# Tuning a minibinder against a bacterial YbaK domain

The target is a bacterial YbaK/aminoacyl-tRNA synthetase-associated domain-containing protein, represented here by what may be just one of its domains. The site is mostly loops, with contributions from helices and a strand, and mixes nonpolar and charged side chains.

Target sequence: MSVERVREYFRGKGIEERILEFDVSSATVELAAKALHCEGKRIAKTLSFHVGDRVILIVTAGDAKIDNQKYKSQFGAKARMLSCDEAELLTGHPVGGVCPFAVNDGVDVYLDQSLRRFETVFPACGSSNSAIELTAEELEEHSDSLGWVDVCKGWK

Starting binder, 85 residues: DDDDYFDEEYNLESPKILTVREIKRLLRRIIRKNKRHRKLRRRLRRVIRKLRDIPEDRRAFFSLQIDFDKDGGFDLFGSFMIVEQ

In silico complex, binder last:
């Protein structure tokens, strides 16, 4: 599965041993929060979209929801999610394990302001049973993001 | 009021794991709340028909996006993928 892809990526960054793997599914915000014994809002979910010919990822807090008007102002088009079938092919990670690390070439990563509420958050690591605990600064560094955006509602 | 469907965020959340029963129930709720939107209702009923022959306790990743236009039109995107045991 894709966790080995992320492990190799993090080996280059010296944090591969920080990957958490579970005996249970962490493929949704709710399942991940249960596996980690944390609040769902601290789960960093990764949403994937088409923007024209681009594929983008937006990492948000688990309780944050895309605000369509903010999204349209930011990206110039209505949000159009990748389908479950497209996730692995286009991002490099299976549905339930989409994360901002070790993504396919040409995929742009953005981080939503909703994540900055917390000292640490838990993004997935490319499988339906993995996660890592990172600060917002570590997430920004290790995801090779294009920057922070403000495209969500329901989190304040 | 009800939970998530008419909220635009409901459509943009990451895929959820739901049983086929839960997916059908969600889609039927959306149909009930959109009585004036005959084309949307017809397309959602088509999705329910595709699920008819799948055991109701099977789990699937499910995503759905419905964007309403100012002029009464809409865009509908959705998918499901059965979770294997």

Nothing here is measured: the structures are computed, and every effect on binding reflects how a structure prediction model rates the interface. Each variant is built on, and compared with, the current lead, initially the starting binder.

## F61D and S63K

Two charges replace the binder's Phe61 and Ser63 in its second strand. The starting binder has no reliable placement on the target, so neither has known partners. The pair is expected to hurt. The variant cannot be placed either, leaving the cause open.

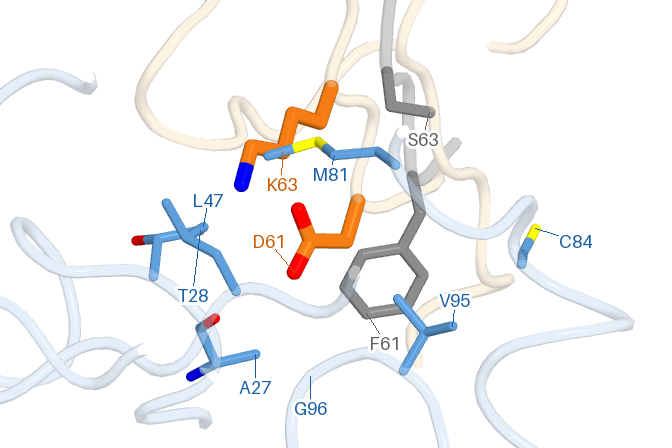
F61D and S63K near the target's Ala27, Met81, Cys84 and Val95, with old side chains gray, new ones orange and target residues blue. Only one of the repeated predictions is pictured each time, with dashes for its possible hydrogen bonds; the text counts only contacts that most of the models share.

## E8L, E9A and S79V

Nonpolar side chains replace the binder's Glu8 and Glu9 in the first helix and Ser79 in the third strand, all without established contacts. Together they are expected to hurt, and no dependable pose emerges to say why.

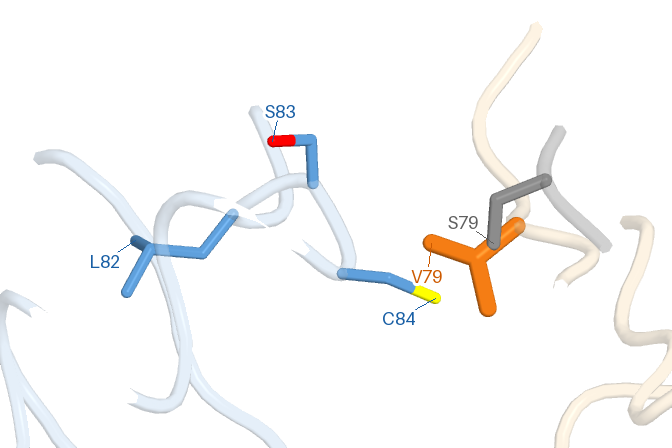
S79V beside the target's Leu82, Ser83 and Cys84, with the old binder overlaid on the new pose.

## D7E, E8A and Q65N

This variant lengthens Asp7 and trims Glu8 in the binder's first helix, and shortens Gln65 in its second strand. None has a known partner. Little change is expected, docking remains uncertain, and the starting binder stays the current lead.

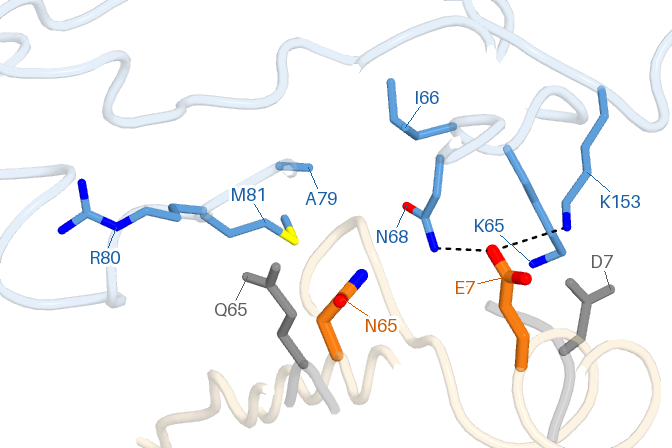
Q65N and D7E with the target's Lys65, Asn68, Met81 and Lys153.

## F61S

The binder's Phe61, its contacts still unknown, becomes a small, polar serine. This is expected to hurt. The aromatic ring may matter for folding or binding, but without a trustworthy pose we cannot tell which.

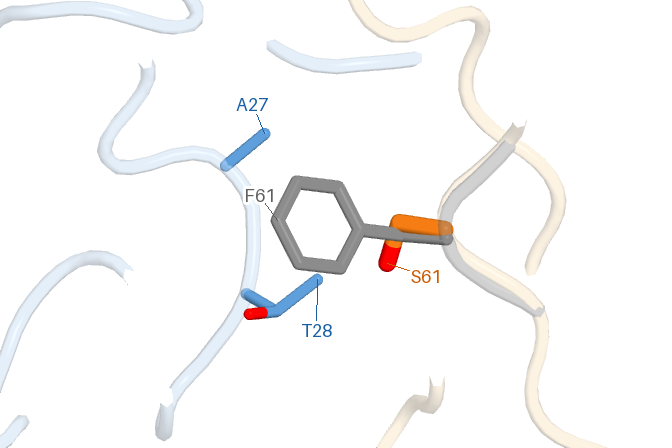
F61S near the target's Ala27 and Thr28, with the old binder overlaid on the new pose.

## E13R

Glu13, a binder loop residue with no assigned partner, switches from negative to positive. The reversal is expected to hurt, and the complex is again too uncertain to explain it.

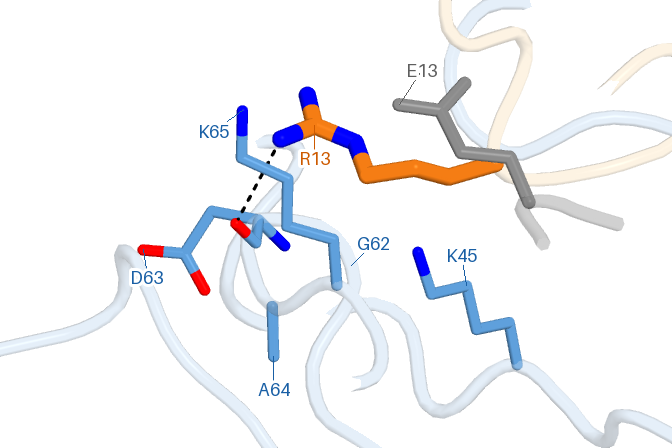
E13R with the target's Lys45, Asp63 and Lys65.

## D4E

Near the binder's N-terminus, Asp4 has no known contacts and gains a methylene while keeping its charge. The expected effect is negligible. Placement stays unresolved, and the mutation is dropped.

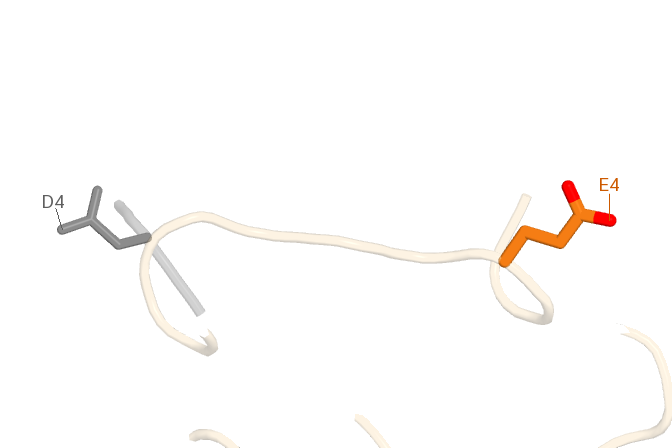
D4E with the old binder overlaid on the new pose and no target residue near enough to draw.

## E9H, F61Y and F77L

These mutations touch the binder's first helix, second strand and third strand, at positions without defined partners. The combination is expected to hurt. With docking still unclear, no single mutation can be blamed.

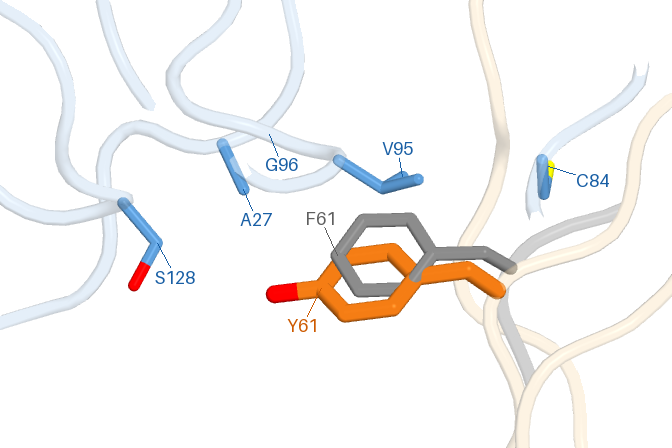
F61Y among the target's Ala27, Cys84, Val95 and Gly96.

## E13Q and S14E

In effect, a negative charge moves one step along a binder loop, from Glu13 to the site of Ser14. Neither has established contacts. The pair is expected to help, and this variant becomes the current lead.

A credible pose now appears. Gln13 rests against the target's Lys65 and Ile66 and hydrogen bonds to the Ile66 backbone, while Glu14 forms a salt bridge with the target's Lys45. An amide beside a backbone and an acid beside a lysine plausibly anchor the loop, though the two share the credit.

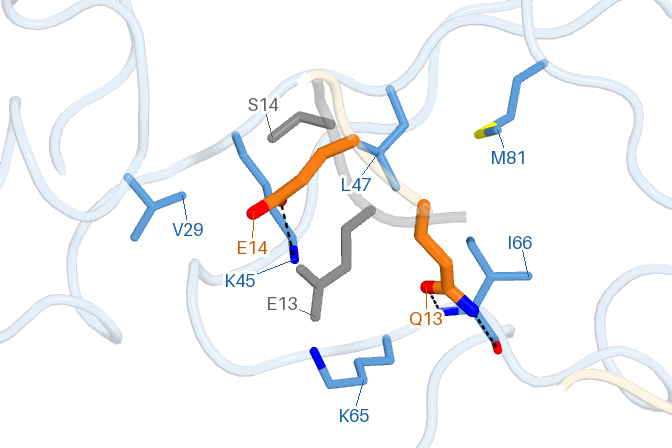
E13Q and S14E with the target's Lys45, Lys65 and Ile66.

## E14H

Histidine replaces the binder's Glu14, the salt bridge partner of the target's Lys45. This is expected to hurt badly. The pose becomes unreliable again, suggesting that a mostly neutral ring cannot stand in for the carboxylate. Glu14 stays.

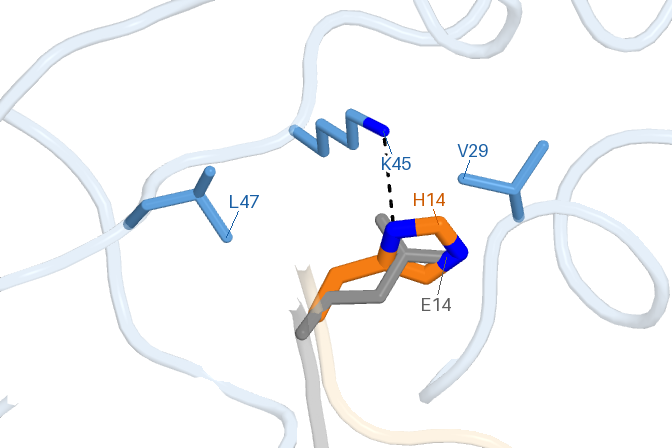
E14H near the target's Val29, Lys45 and Leu47.

## D7E

Asp7, in the binder's first helix, has no consistent contact with the target. Lengthening it, this time alone, is expected to help, and the mutation joins the current lead.

Glu7 hydrogen bonds to the target's Asn68, probably thanks to its extra reach, although the binder's Met81 loses touch with the target's Asp85. The same mutation came with no gain earlier, but there it had two companions and no settled pose.

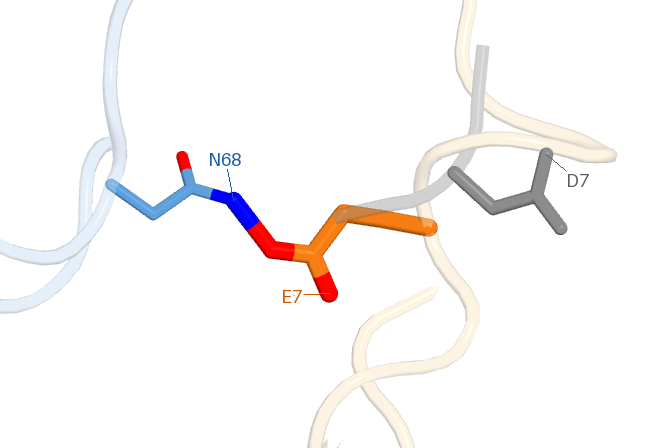
D7E beside the target's Asn68.

## S63L

The binder's Ser63 only grazes the target's Met81 and Cys84 from the second strand. Leucine here is expected to help and is carried forward.

Leu63 nestles against Cys84, and the pose shifts. The binder's Glu14 now touches the target's Val29, Lys16 pairs with the target's Glu30, and Asp67 hydrogen bonds to the target's Asn68. In exchange, the binder's Gln65 loses its hydrogen bonds to the target backbone at Ala79 and Met81, and Phe77 leaves the target's Arg80. A larger nonpolar side chain likely suits this sulfur-bearing patch, though the rearrangement may contribute too.

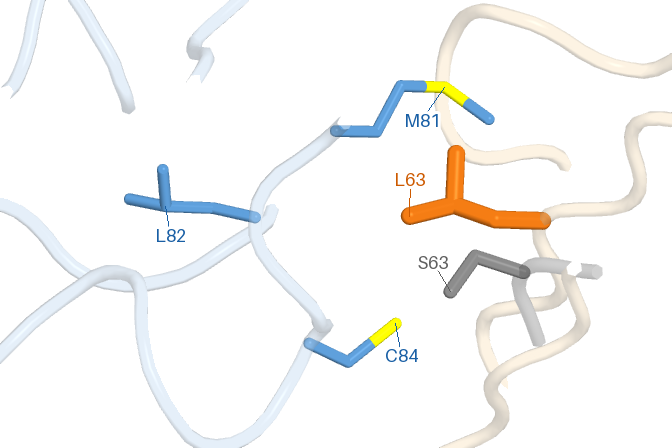
S63L with the target's Met81, Leu82 and Cys84.

## K50E, M81K and I82P

The binder's Met81, in the third strand, lies against the target's Cys84 and Asp85. Its neighbor Ile82 and Lys50 in the third helix make no lasting contact. Changing all three is expected to help, and all enter the current lead.

Lys81 touches the target's Cys84, Glu88 and Val95 and forms salt bridges with Asp85 and Glu88. Lysine offers a methionine-like stalk plus a positive tip for these acids. That is the likeliest explanation, as Glu50 and Pro82 stay off the interface, but no variant isolates it.

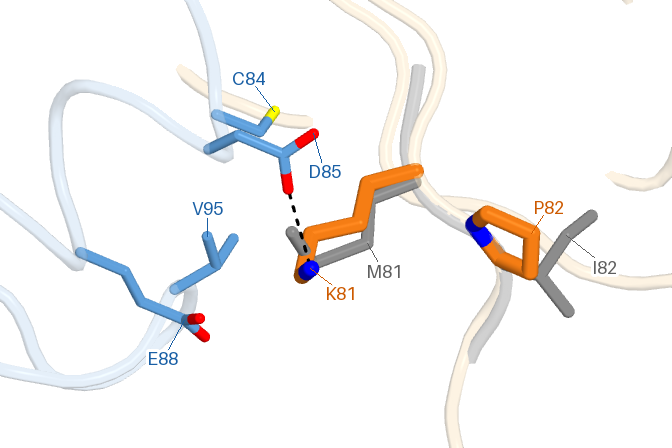
M81K and I82P with the target's Cys84, Asp85, Glu88 and Val95.

## L63N

The binder's Leu63, now seated against the target's Met81 and Cys84, becomes asparagine, similar in size but polar. The swap is expected to hurt considerably, so leucine remains.

Asn63 just brushes the target's Leu82 and Cys84. Also lost are the binder's Glu8 salt bridge to Lys153, its Glu14 contact with Val29 and its Asp67 hydrogen bond to Asn68. Taken with serine, this suggests the position needs nonpolar bulk to seat the wider interface.

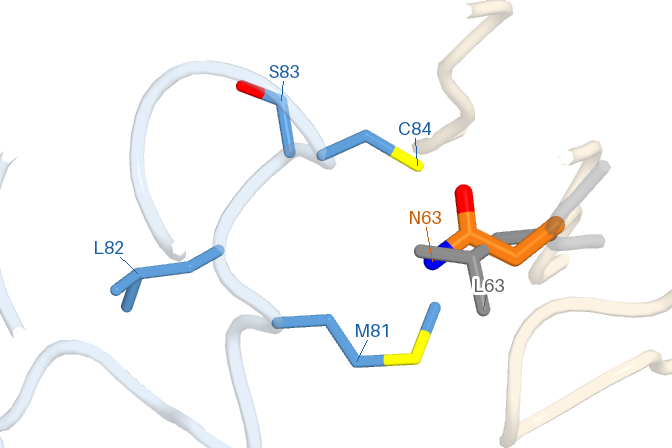
L63N with the target's Met81, Leu82, Ser83 and Cys84.

## D3S, E14L and F77L

The binder's Asp3 has no regular partner, Glu14 touches the target's Val29 and pairs with Lys45, and Phe77 leans on the target's Met81 and Ser83. Replacing them is expected to hurt a great deal, and the current lead stands.

Ser3 stays clear of the target, and Leu77 keeps the same partners. Leu14 touches the target's Lys45 and Leu47 but cannot form a salt bridge. The binder's Gln65 regains its backbone hydrogen bonds and Asp69 pairs with the target's Lys78, while Leu63 leaves Cys84 and Asp67 leaves Asn68. Given the histidine result, the missing charge at position 14 is the main suspect, though the other mutations may contribute.

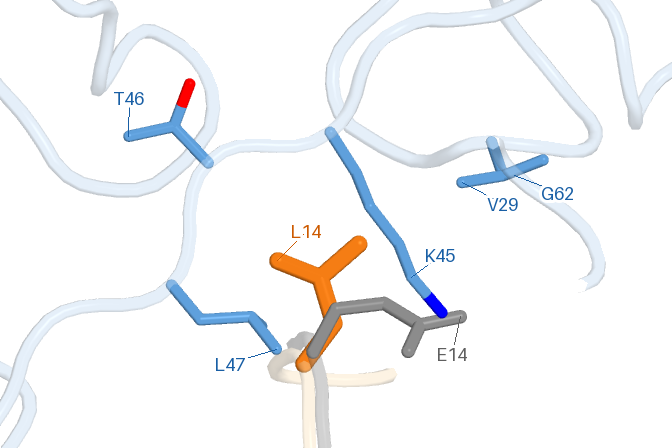
E14L with the target's Val29, Lys45 and Leu47.

## E8D

Glu8, in the binder's first helix, lies along the target's Lys153 and forms a salt bridge with it. Shortening it is expected to make little difference, so the current lead keeps glutamate.

Asp8 preserves the bridge and adds a backbone hydrogen bond with the target's Lys65, while the binder's Leu63 picks up the target's Ser83. Either acid apparently reaches the flexible lysine.

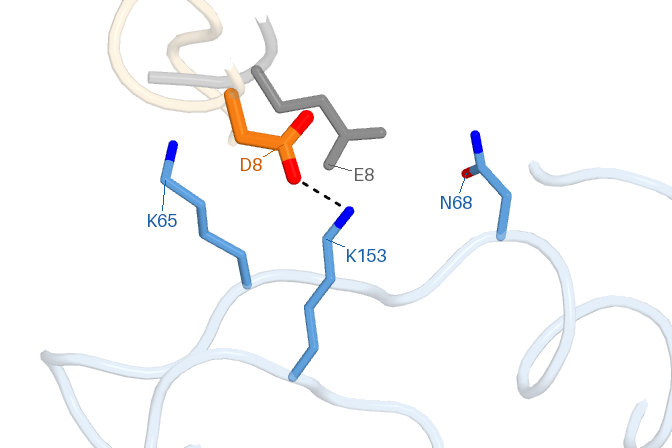
E8D with the target's Lys65, Asn68 and Lys153.

## H37Y

The binder's His37 sits in a loop with no sustained target contact. Tyrosine is expected neither to help nor to hurt, and is not kept. It also stays off the interface, though the binder's Glu14 slips away from the target's Val29.

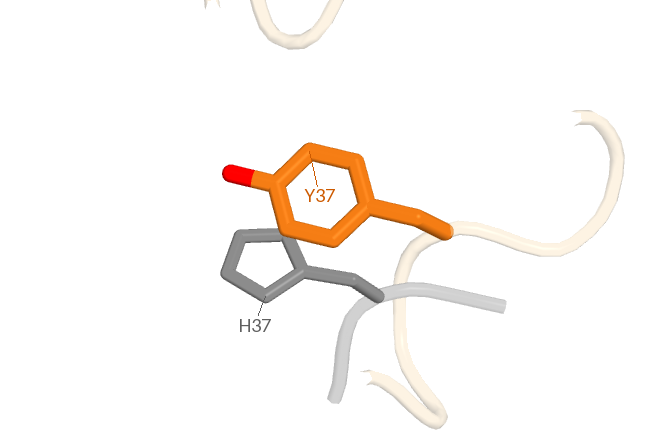
H37Y, with no target residue close enough to show.

## The final design

The best design carries D7E, E13Q, S14E, K50E, S63L, M81K and I82P. It has a confidently modelled interface and is predicted to bind far better than the starting binder.

Final sequence: DDDDYFEEEYNLQEPKILTVREIKRLLRRIIRKNKRHRKLRRRLRRVIRELRDIPEDRRAFFLLQIDFDKDGGFDLFGSFKPVEQ

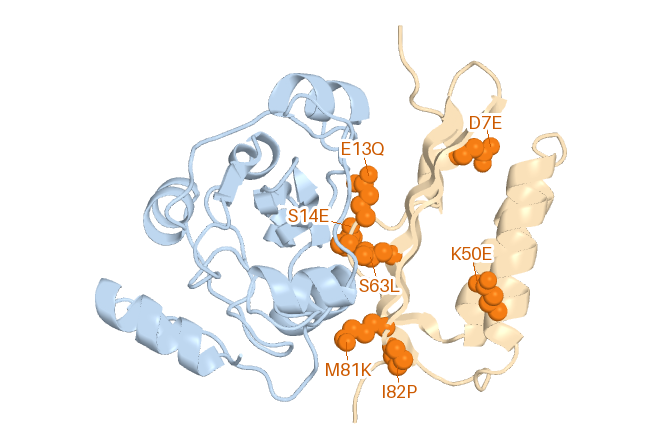
The final complex, with the target pale blue, the binder pale orange and side chains that differ from the start as orange spheres.

## What this target wants

The predictions favor nonpolar packing flanked by matched charges. In the binder's second strand, Leu63 covers the target's Met81 and Cys84, and Phe61 meets Ala27, Val95 and Gly96. Binder residues Gln65 and Phe77 add packing on the target's Met81, Pro15 on Val95 and Ile17 on Thr28.

Among charges, the best evidence is for glutamate at binder position 14, facing Lys45. The models also favor lysine at 81 for the target's Asp85 and Glu88, either acid at 8 for Lys153, and Asp75 for Lys78. The binder's Gln13 and Ser79 hydrogen bond to the target backbone at Ile66 and Cys84, and Asp67 to Asn68. Glutamate is preferred at 7, although its own bond to Asn68 is not evident in the final model.

The predictions argue most strongly against removing the acid at 14 or putting a small polar residue at 63. Arginine at 13 and serine at 61 also look unfavorable, though both were tested before the binder had a settled pose.